Minibinder mutations against a Lysobacter PIN-family protein

A phenylalanine on a loop, with aspartates and an arginine for neighbours, marked the site on the target, a putative PIN-family toxin component of a toxin-antitoxin system from a Lysobacter species. The rest of the site mixed nonpolar side chains with polar and charged ones, many of them acidic. Nothing was measured in a lab: all structures and outcomes were computed.

Target sequence: MAHQRGEPARGHAVTPPRLVLDTQVWLDLLVFDDPRVDALRTALQEGAAVALMDPRMHAELVRVLGYPALSLDAARAAAVARDASLLSQRVDLPDPVPAGLPRCRDPDDQMFVELAIIARVDALLSRDRALLRMARRLRREGIDVLEPADWRAAAAPQISKR

Starting minibinder, 90 residues: QRAYRRLREQYKFLRYIVEYYLRYQVGPPEPLLAAIEEYLREMRAVLAAMAEALEEDPDGEEEEEYEEAAADAAEMERYYDLLRRRRRRQ

The two are predicted to dock like this:
Amino acid sequence: MAHQRGEPARGHAVTPPRLVLDTQVWLDLLVFDDPRVDALRTALQEGAAVALMDPRMHAELVRVLGYPALSLDAARAAAVARDASLLSQRVDLPDPVPAGLPRCRDPDDQMFVELAIIARVDALLSRDRALLRMARRLRREGIDVLEPADWRAAAAPQISKR
Amino acid sequence: QRAYRRLREQYKFLRYIVEYYLRYQVGPPEPLLAAIEEYLREMRAVLAAMAEALEEDPDGEEEEEYEEAAADAAEMERYYDLLRRRRRRQ
């Protein structure tokens, strides 16, 4: 039963938006339970949106969860990392990553841009100014760059509402 | 210089955490204040070393890096002071 989801109806299919979340957004969702991202949390939990993650992003999350400033004991940090993995789909990028991709001013954030472009996601969610600054550039690739609080589940098409 | 790279990541996530507590007007937990104190101690040592190196061998790229590091430390000092004032009002 859980292995087989019915195929969407032809001609009216809506696939879930595919997202890349920076590390701070994962903290908003899973460490702080920030109400500003309740819509995003619900969508990920229900499969109405799909988060993508590669090993580099997972490694950063694990490292950050160990920061004393977050005050997480080992069991809680492990649970958060597990939940992030359960809420996301692993993607492995080509090695090396193709040349000529847009560059983020913060090199530590380049991995999010790379995954977003190569996997052709719908949106990159971040509160980081270096990533938000790239919004126009990534729009040319078909990618919205949004703060997580501004993300909304796609509304039904308004075709019949004229 | 290499120590500064690691401290730059710590600054980014410390700022994120501080902004959460400032935004929601929640008193900072002791581990956050302690982490900021440790960051500032380490940054002061890094800045002193950078300043000494620039006196011996001036370099424009290294000077820009020093100014960037000094700005980060100054911002975190201001955050630390704000958080401490809020905690004392508790």

At the start, the binder's first helix faced the target with Glu9, Lys12, Phe13, Tyr16, Ile17, Tyr20, Arg23 and Tyr24. Of these, Tyr16, Ile17 and Tyr20 lay against the target's loop phenylalanine, Phe32. From the second helix, binder Pro31 and Ala35 touched target Ser71 and Ala69, respectively. Each variant was made from the running best and compared with it.

1. For this binder, E64L was predicted to be binding-neutral. Position 64, on the binder's third helix, made no lasting contact with the target as glutamate or leucine. A hydrogen bond from binder Tyr24 to target Arg36 disappeared at no evident cost. The starting design remained the running best.

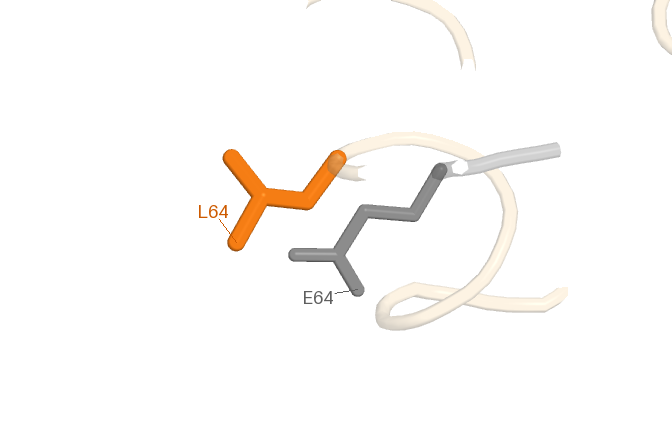
E64L, with the old side chain gray and the new one orange; target residues, blue in these close-ups, are too distant to appear here. The close-ups each come from a single predicted structure, whose polar contacts are dashed; a bond that most other predictions lack is treated as absent in the text.

2. Modeling suggested that, upon R23Q, the binder retained its affinity for the target. Arg23, on the first helix, had rested against target Arg36 despite their shared positive charge. Glutamine replaced that pairing with a hydrogen bond, but the tidier chemistry brought no gain and was not kept.

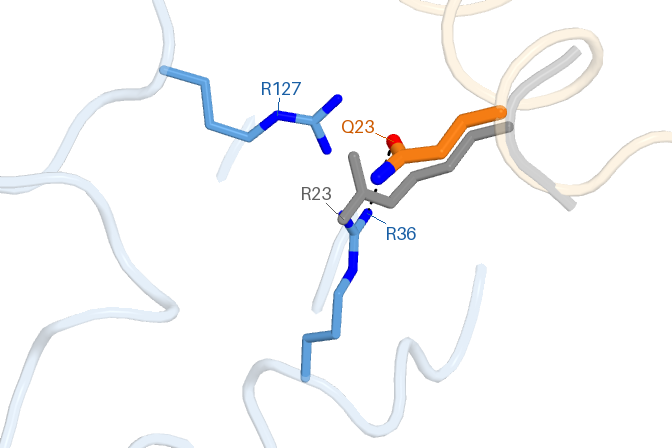
R23Q beside target Arg36 and Arg127.

3. In the Y16L variant, the predicted interaction with the target was weakened. Leucine at this first-helix position still touched target Gln24, Leu27, Phe32 and Arg127, but lacked tyrosine's hydrogen bonds to the Asp28 side chain and the backbone of Gln24 and Asp28. Losing that polar anchor probably explained the decline, and Tyr16 stayed.

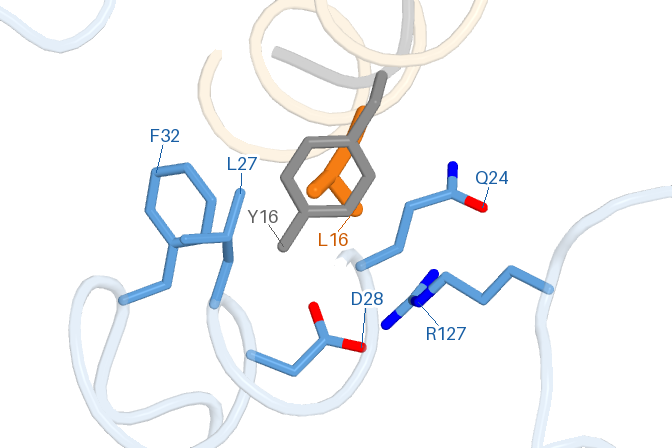
Y16L among target Gln24, Leu27, Asp28, Phe32 and Arg127.

4. L32F was predicted to hinder binding severely. Binder Leu32, on the second helix, had only grazed target Ala69, yet with phenylalanine the binder could not be placed reliably on the target. So slight a contact did not explain the loss. The mutation was dropped.

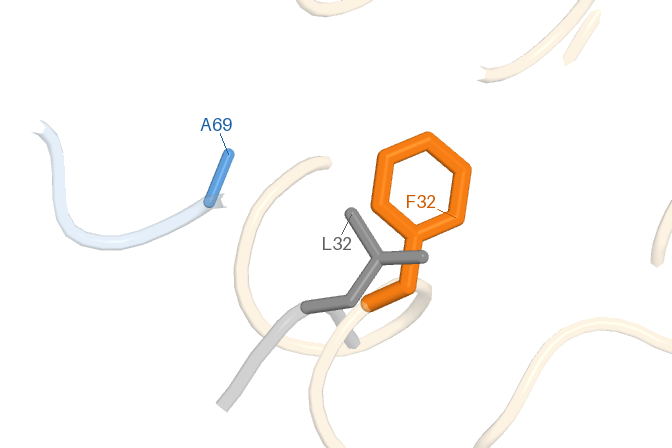
L32F near target Ala69.

5. Upon R23Y, the binder kept its modelled affinity. Tyrosine lay against target Arg36 without arginine's like charge, and binder Tyr24 picked up contact with target Pro35. As with glutamine, removing the apparent repulsion made little difference, so Arg23 remained.

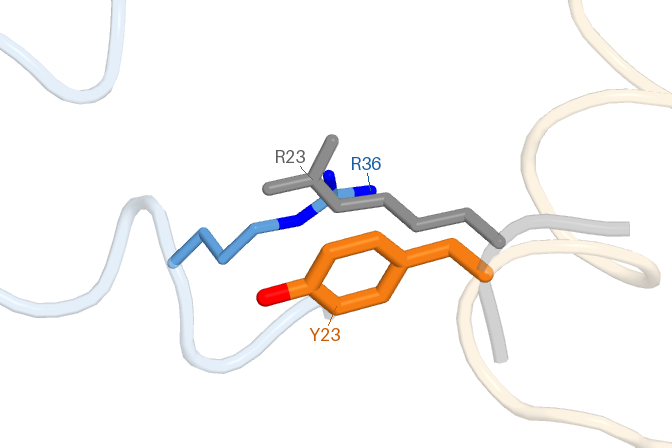
R23Y next to target Arg36.

6. In the L32Y variant, the computed interaction was greatly weakened. Leucine's light touch on target Ala69 again gave way to a complex with no dependable arrangement. Both aromatic rings may have been too bulky for the packing around the binder's second helix, though the contacts could not show this. Leu32 was retained.

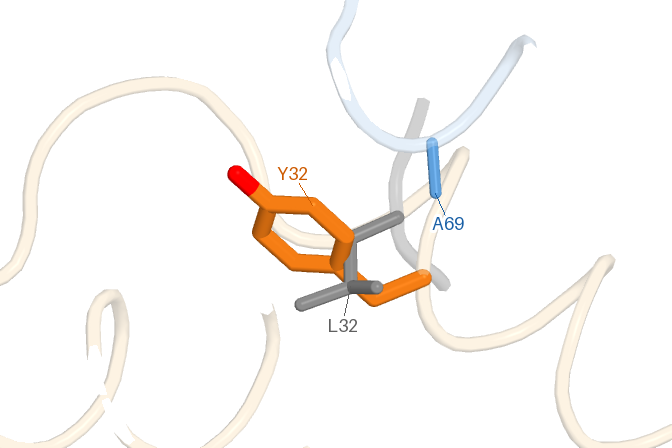
L32Y near target Ala69.

7. For this binder, Y20M was predicted to help binding. Tyr20, on the first helix, had leaned on target Phe32. Methionine held that contact and also reached target Asp34, while binder Tyr24 settled against target Pro35. A slender, flexible side chain seemed to follow this loop better than a rigid ring. The variant became the running best.

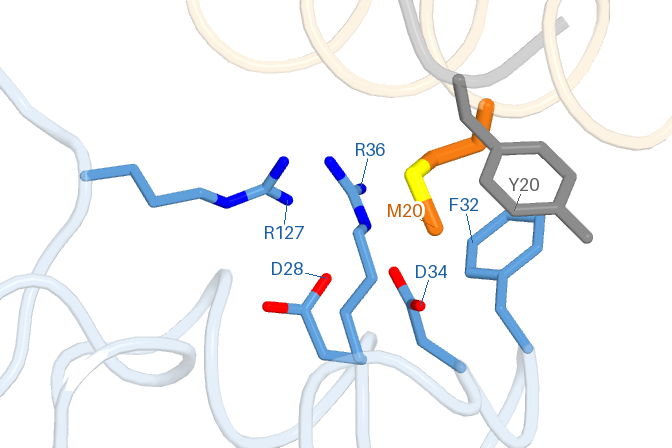
Y20M with target Asp28, Phe32, Asp34, Arg36 and Arg127.

8. Modeling suggested that, upon E9R, the binder gained affinity. Glu9, on the first helix, had formed a salt bridge with target Arg63 and a hydrogen bond to Tyr67, but sat near the target's negative Glu60 and Asp108. Arginine instead formed salt bridges with target Glu60, Asp106 and Asp109, and lay against Asp108, hydrogen-bonding to its backbone. Binder Arg5 also met target Pro107, and binder Lys12 paired with target Asp128. Matching the charge of this acidic patch was the likely benefit. The running best now carried Y20M+E9R.

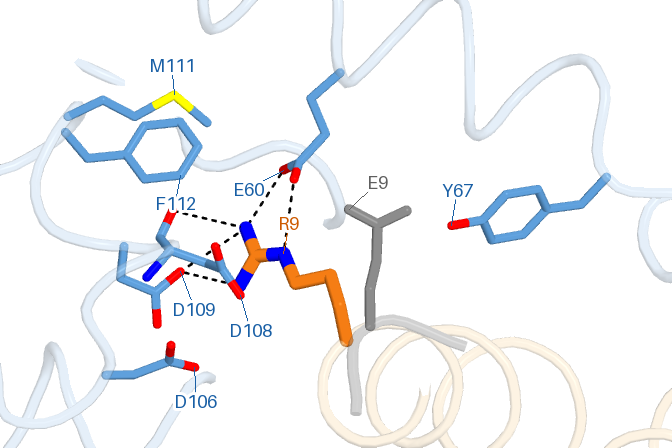
E9R amid target residues including Glu60, Tyr67, Asp106, Asp108 and Asp109.

9. In the G27V variant, the modelled interaction was preserved. Neither glycine nor valine in this binder loop engaged the target consistently. Binder Leu32 made firmer contact with target Ala69 without apparent benefit, and the mutation was not carried forward.

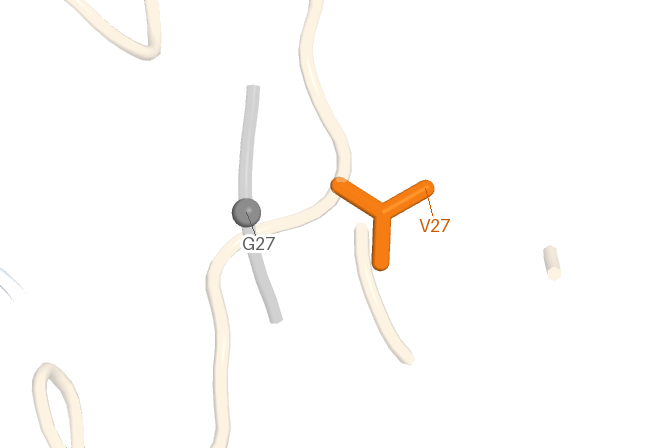
G27V, with the old binder overlaid on the new pose and no target residue near enough to draw.

10. E64L, this time on the Y20M+E9R background, was predicted to be neutral for binding. The third-helix position still had no stable partner on the target with either side chain, and the running best stood.

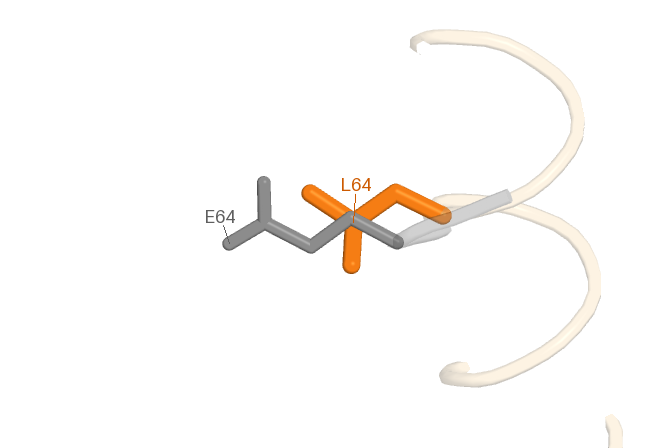
E64L, with no target residue within drawing range.

11. Upon M20F, the binder lost predicted affinity. Phenylalanine kept the contact with target Phe32 but not methionine's contact with Asp34, and binder Tyr24 no longer nestled against target Asp34 and Pro35. Together with the original tyrosine, this suggested that a ring fitted less well here, with or without a hydroxyl. Met20 stayed.

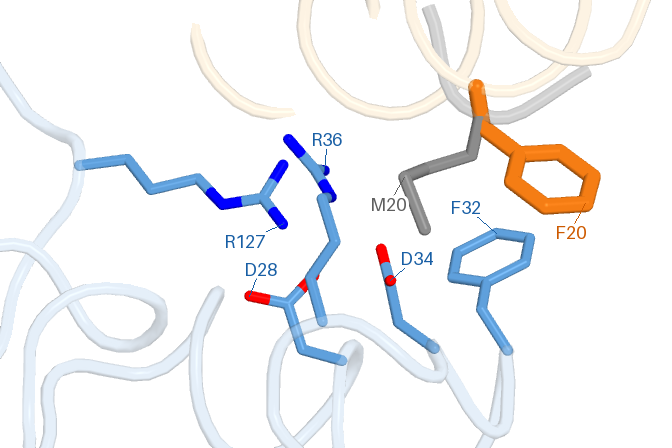
M20F with target Asp28, Phe32, Asp34, Arg36 and Arg127.

12. In the R2A variant, the computed interaction was essentially unchanged. At the beginning of the binder's first helix, neither arginine nor alanine made a persistent target contact, so there was presumably little to lose. The mutation was not adopted.

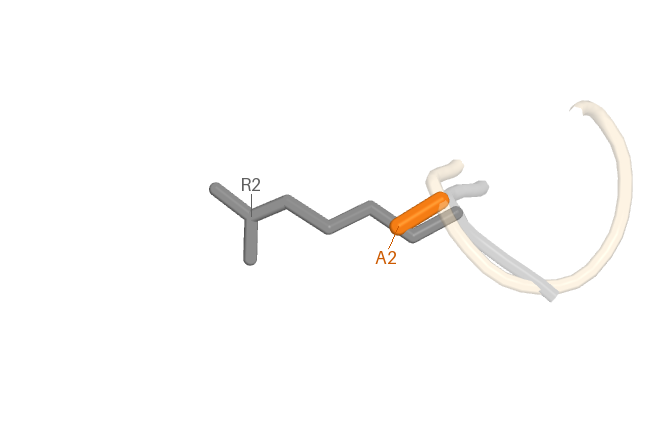
R2A, with no target residue close enough to show.

13. F13T was predicted to hinder binding. On the first helix, the Phe13 ring had fitted against target Thr23, Gln24, Glu60, Val64 and Tyr67, whereas the small, polar threonine reached only Tyr67. Binder Arg9 also lost its salt bridges to target Asp106 and Asp109 and its hydrogen bond to the Asp108 backbone. The ring appeared both to fill space and to support its neighbour one helical turn away, and it was retained.

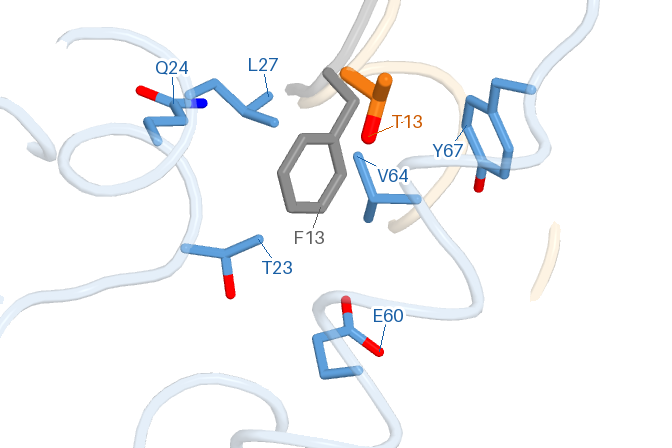
F13T among target Thr23, Gln24, Leu27, Glu60, Val64 and Tyr67.

14. Modeling suggested that, upon Y16R, the binder lost affinity. Arginine formed salt bridges with target Asp28 and Asp34, and binder Glu19 gained one with target Arg127. However, the new positive charge lay near target Arg36 and Arg127, and tyrosine's backbone hydrogen bonds and its packing against target Gln24, Leu27, Asp28 and Phe32 were gone. Taken with the leucine result, this implied that the position needed packing and hydrogen bonding together. Tyr16 was kept.

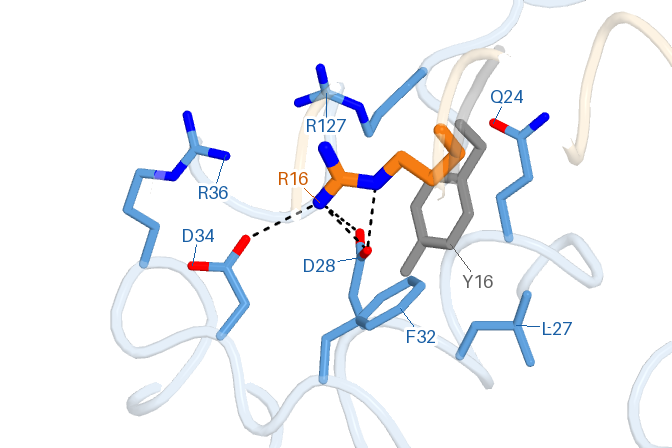
Y16R among target Gln24, Leu27, Asp28, Phe32, Asp34, Arg36 and Arg127.

15. In the F13A variant, the predicted interaction was sharply weakened. Of the ring's partners, alanine kept only target Tyr67, and binder Arg9 lost the same bonds as in F13T. This time the binder also shifted, bringing its Arg8 into salt bridges with target Asp106 and Asp128 and near the like-charged Arg129. The smaller side chain probably left a larger gap than threonine had. The running best was unchanged.

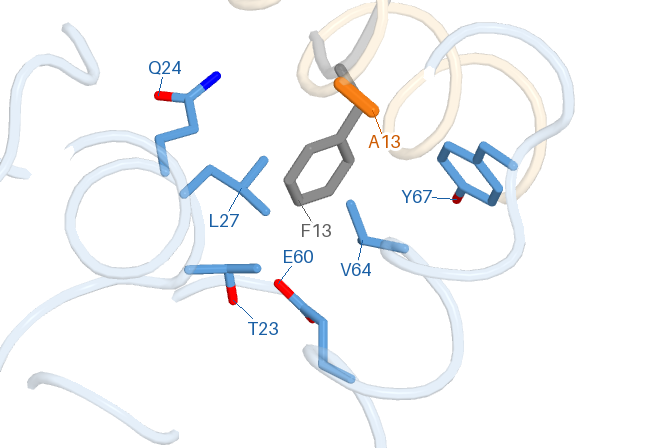
F13A among target Thr23, Gln24, Leu27, Glu60, Val64 and Tyr67.

16. For this binder, A35K was predicted to hinder binding greatly. Ala35, on the second helix, had sat against target Ala69, while lysine found no lasting partner. Contacts between binder Met20 and target Asp34, and between binder Tyr24 and target Pro35, were lost too. A long, charged side chain probably could not be accommodated where methyl groups had met. Ala35 stayed.

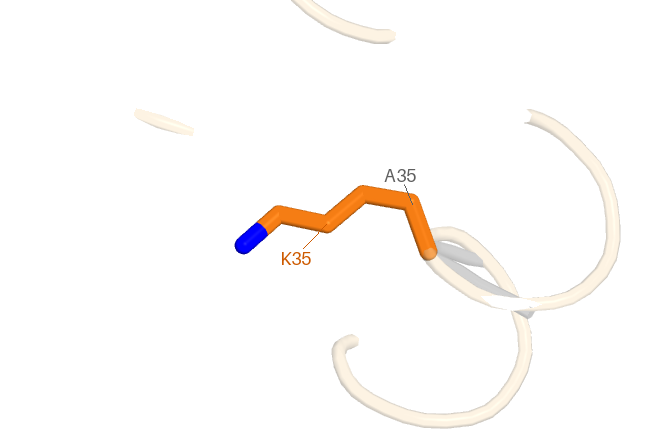
A35K, with the old binder overlaid on the new pose and no target residue near enough to draw.

The best design overall was Y20M+E9R. It was predicted to bind far better than the starting design, and its interface was modelled with confidence.

Final sequence: QRAYRRLRRQYKFLRYIVEMYLRYQVGPPEPLLAAIEEYLREMRAVLAAMAEALEEDPDGEEEEEYEEAAADAAEMERYYDLLRRRRRRQ

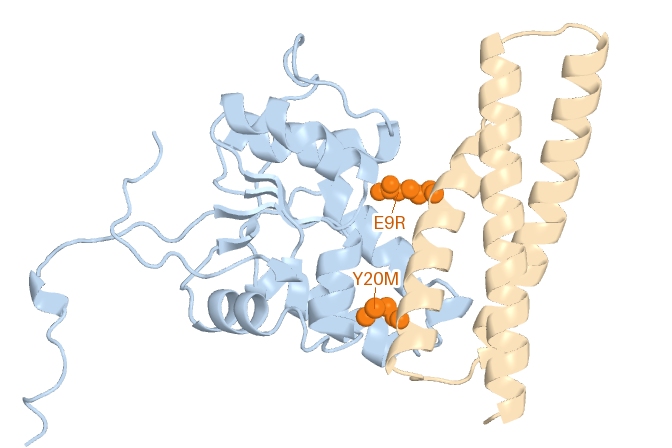
The whole final complex, with the target pale blue, the binder pale orange and the mutated side chains, Arg9 and Met20, as orange spheres.

The predictions favored a binder whose first helix carried most of the interface, with chemistry that changed along its length. At one end they favored positive charge: binder Arg9, alongside Arg5 and Lys12, faced the acidic patch of target Glu60, Asp106, Asp108, Asp109 and Asp128. In the middle they favored aromatic rings, with binder Phe13 against target Val64 and Tyr67, and binder Tyr16 combining packing against target Leu27 and Phe32 with hydrogen bonds to Gln24 and Asp28. Farther along, flexible Met20 suited the target's Phe32 loop, beside binder Tyr24. The roles of binder Arg5, Lys12, Ile17 and Tyr24 rested on modelled contacts alone, since none was mutated.

On the second helix, the predictions favored keeping Leu32 and the small Ala35. The binder changes to avoid were shrinking position 13, placing leucine or arginine at 16, returning to glutamate at 9, and putting aromatic rings at 20 or 32 or lysine at 35. The mutations tried at binder positions 2, 23, 27 and 64 left predicted binding about the same.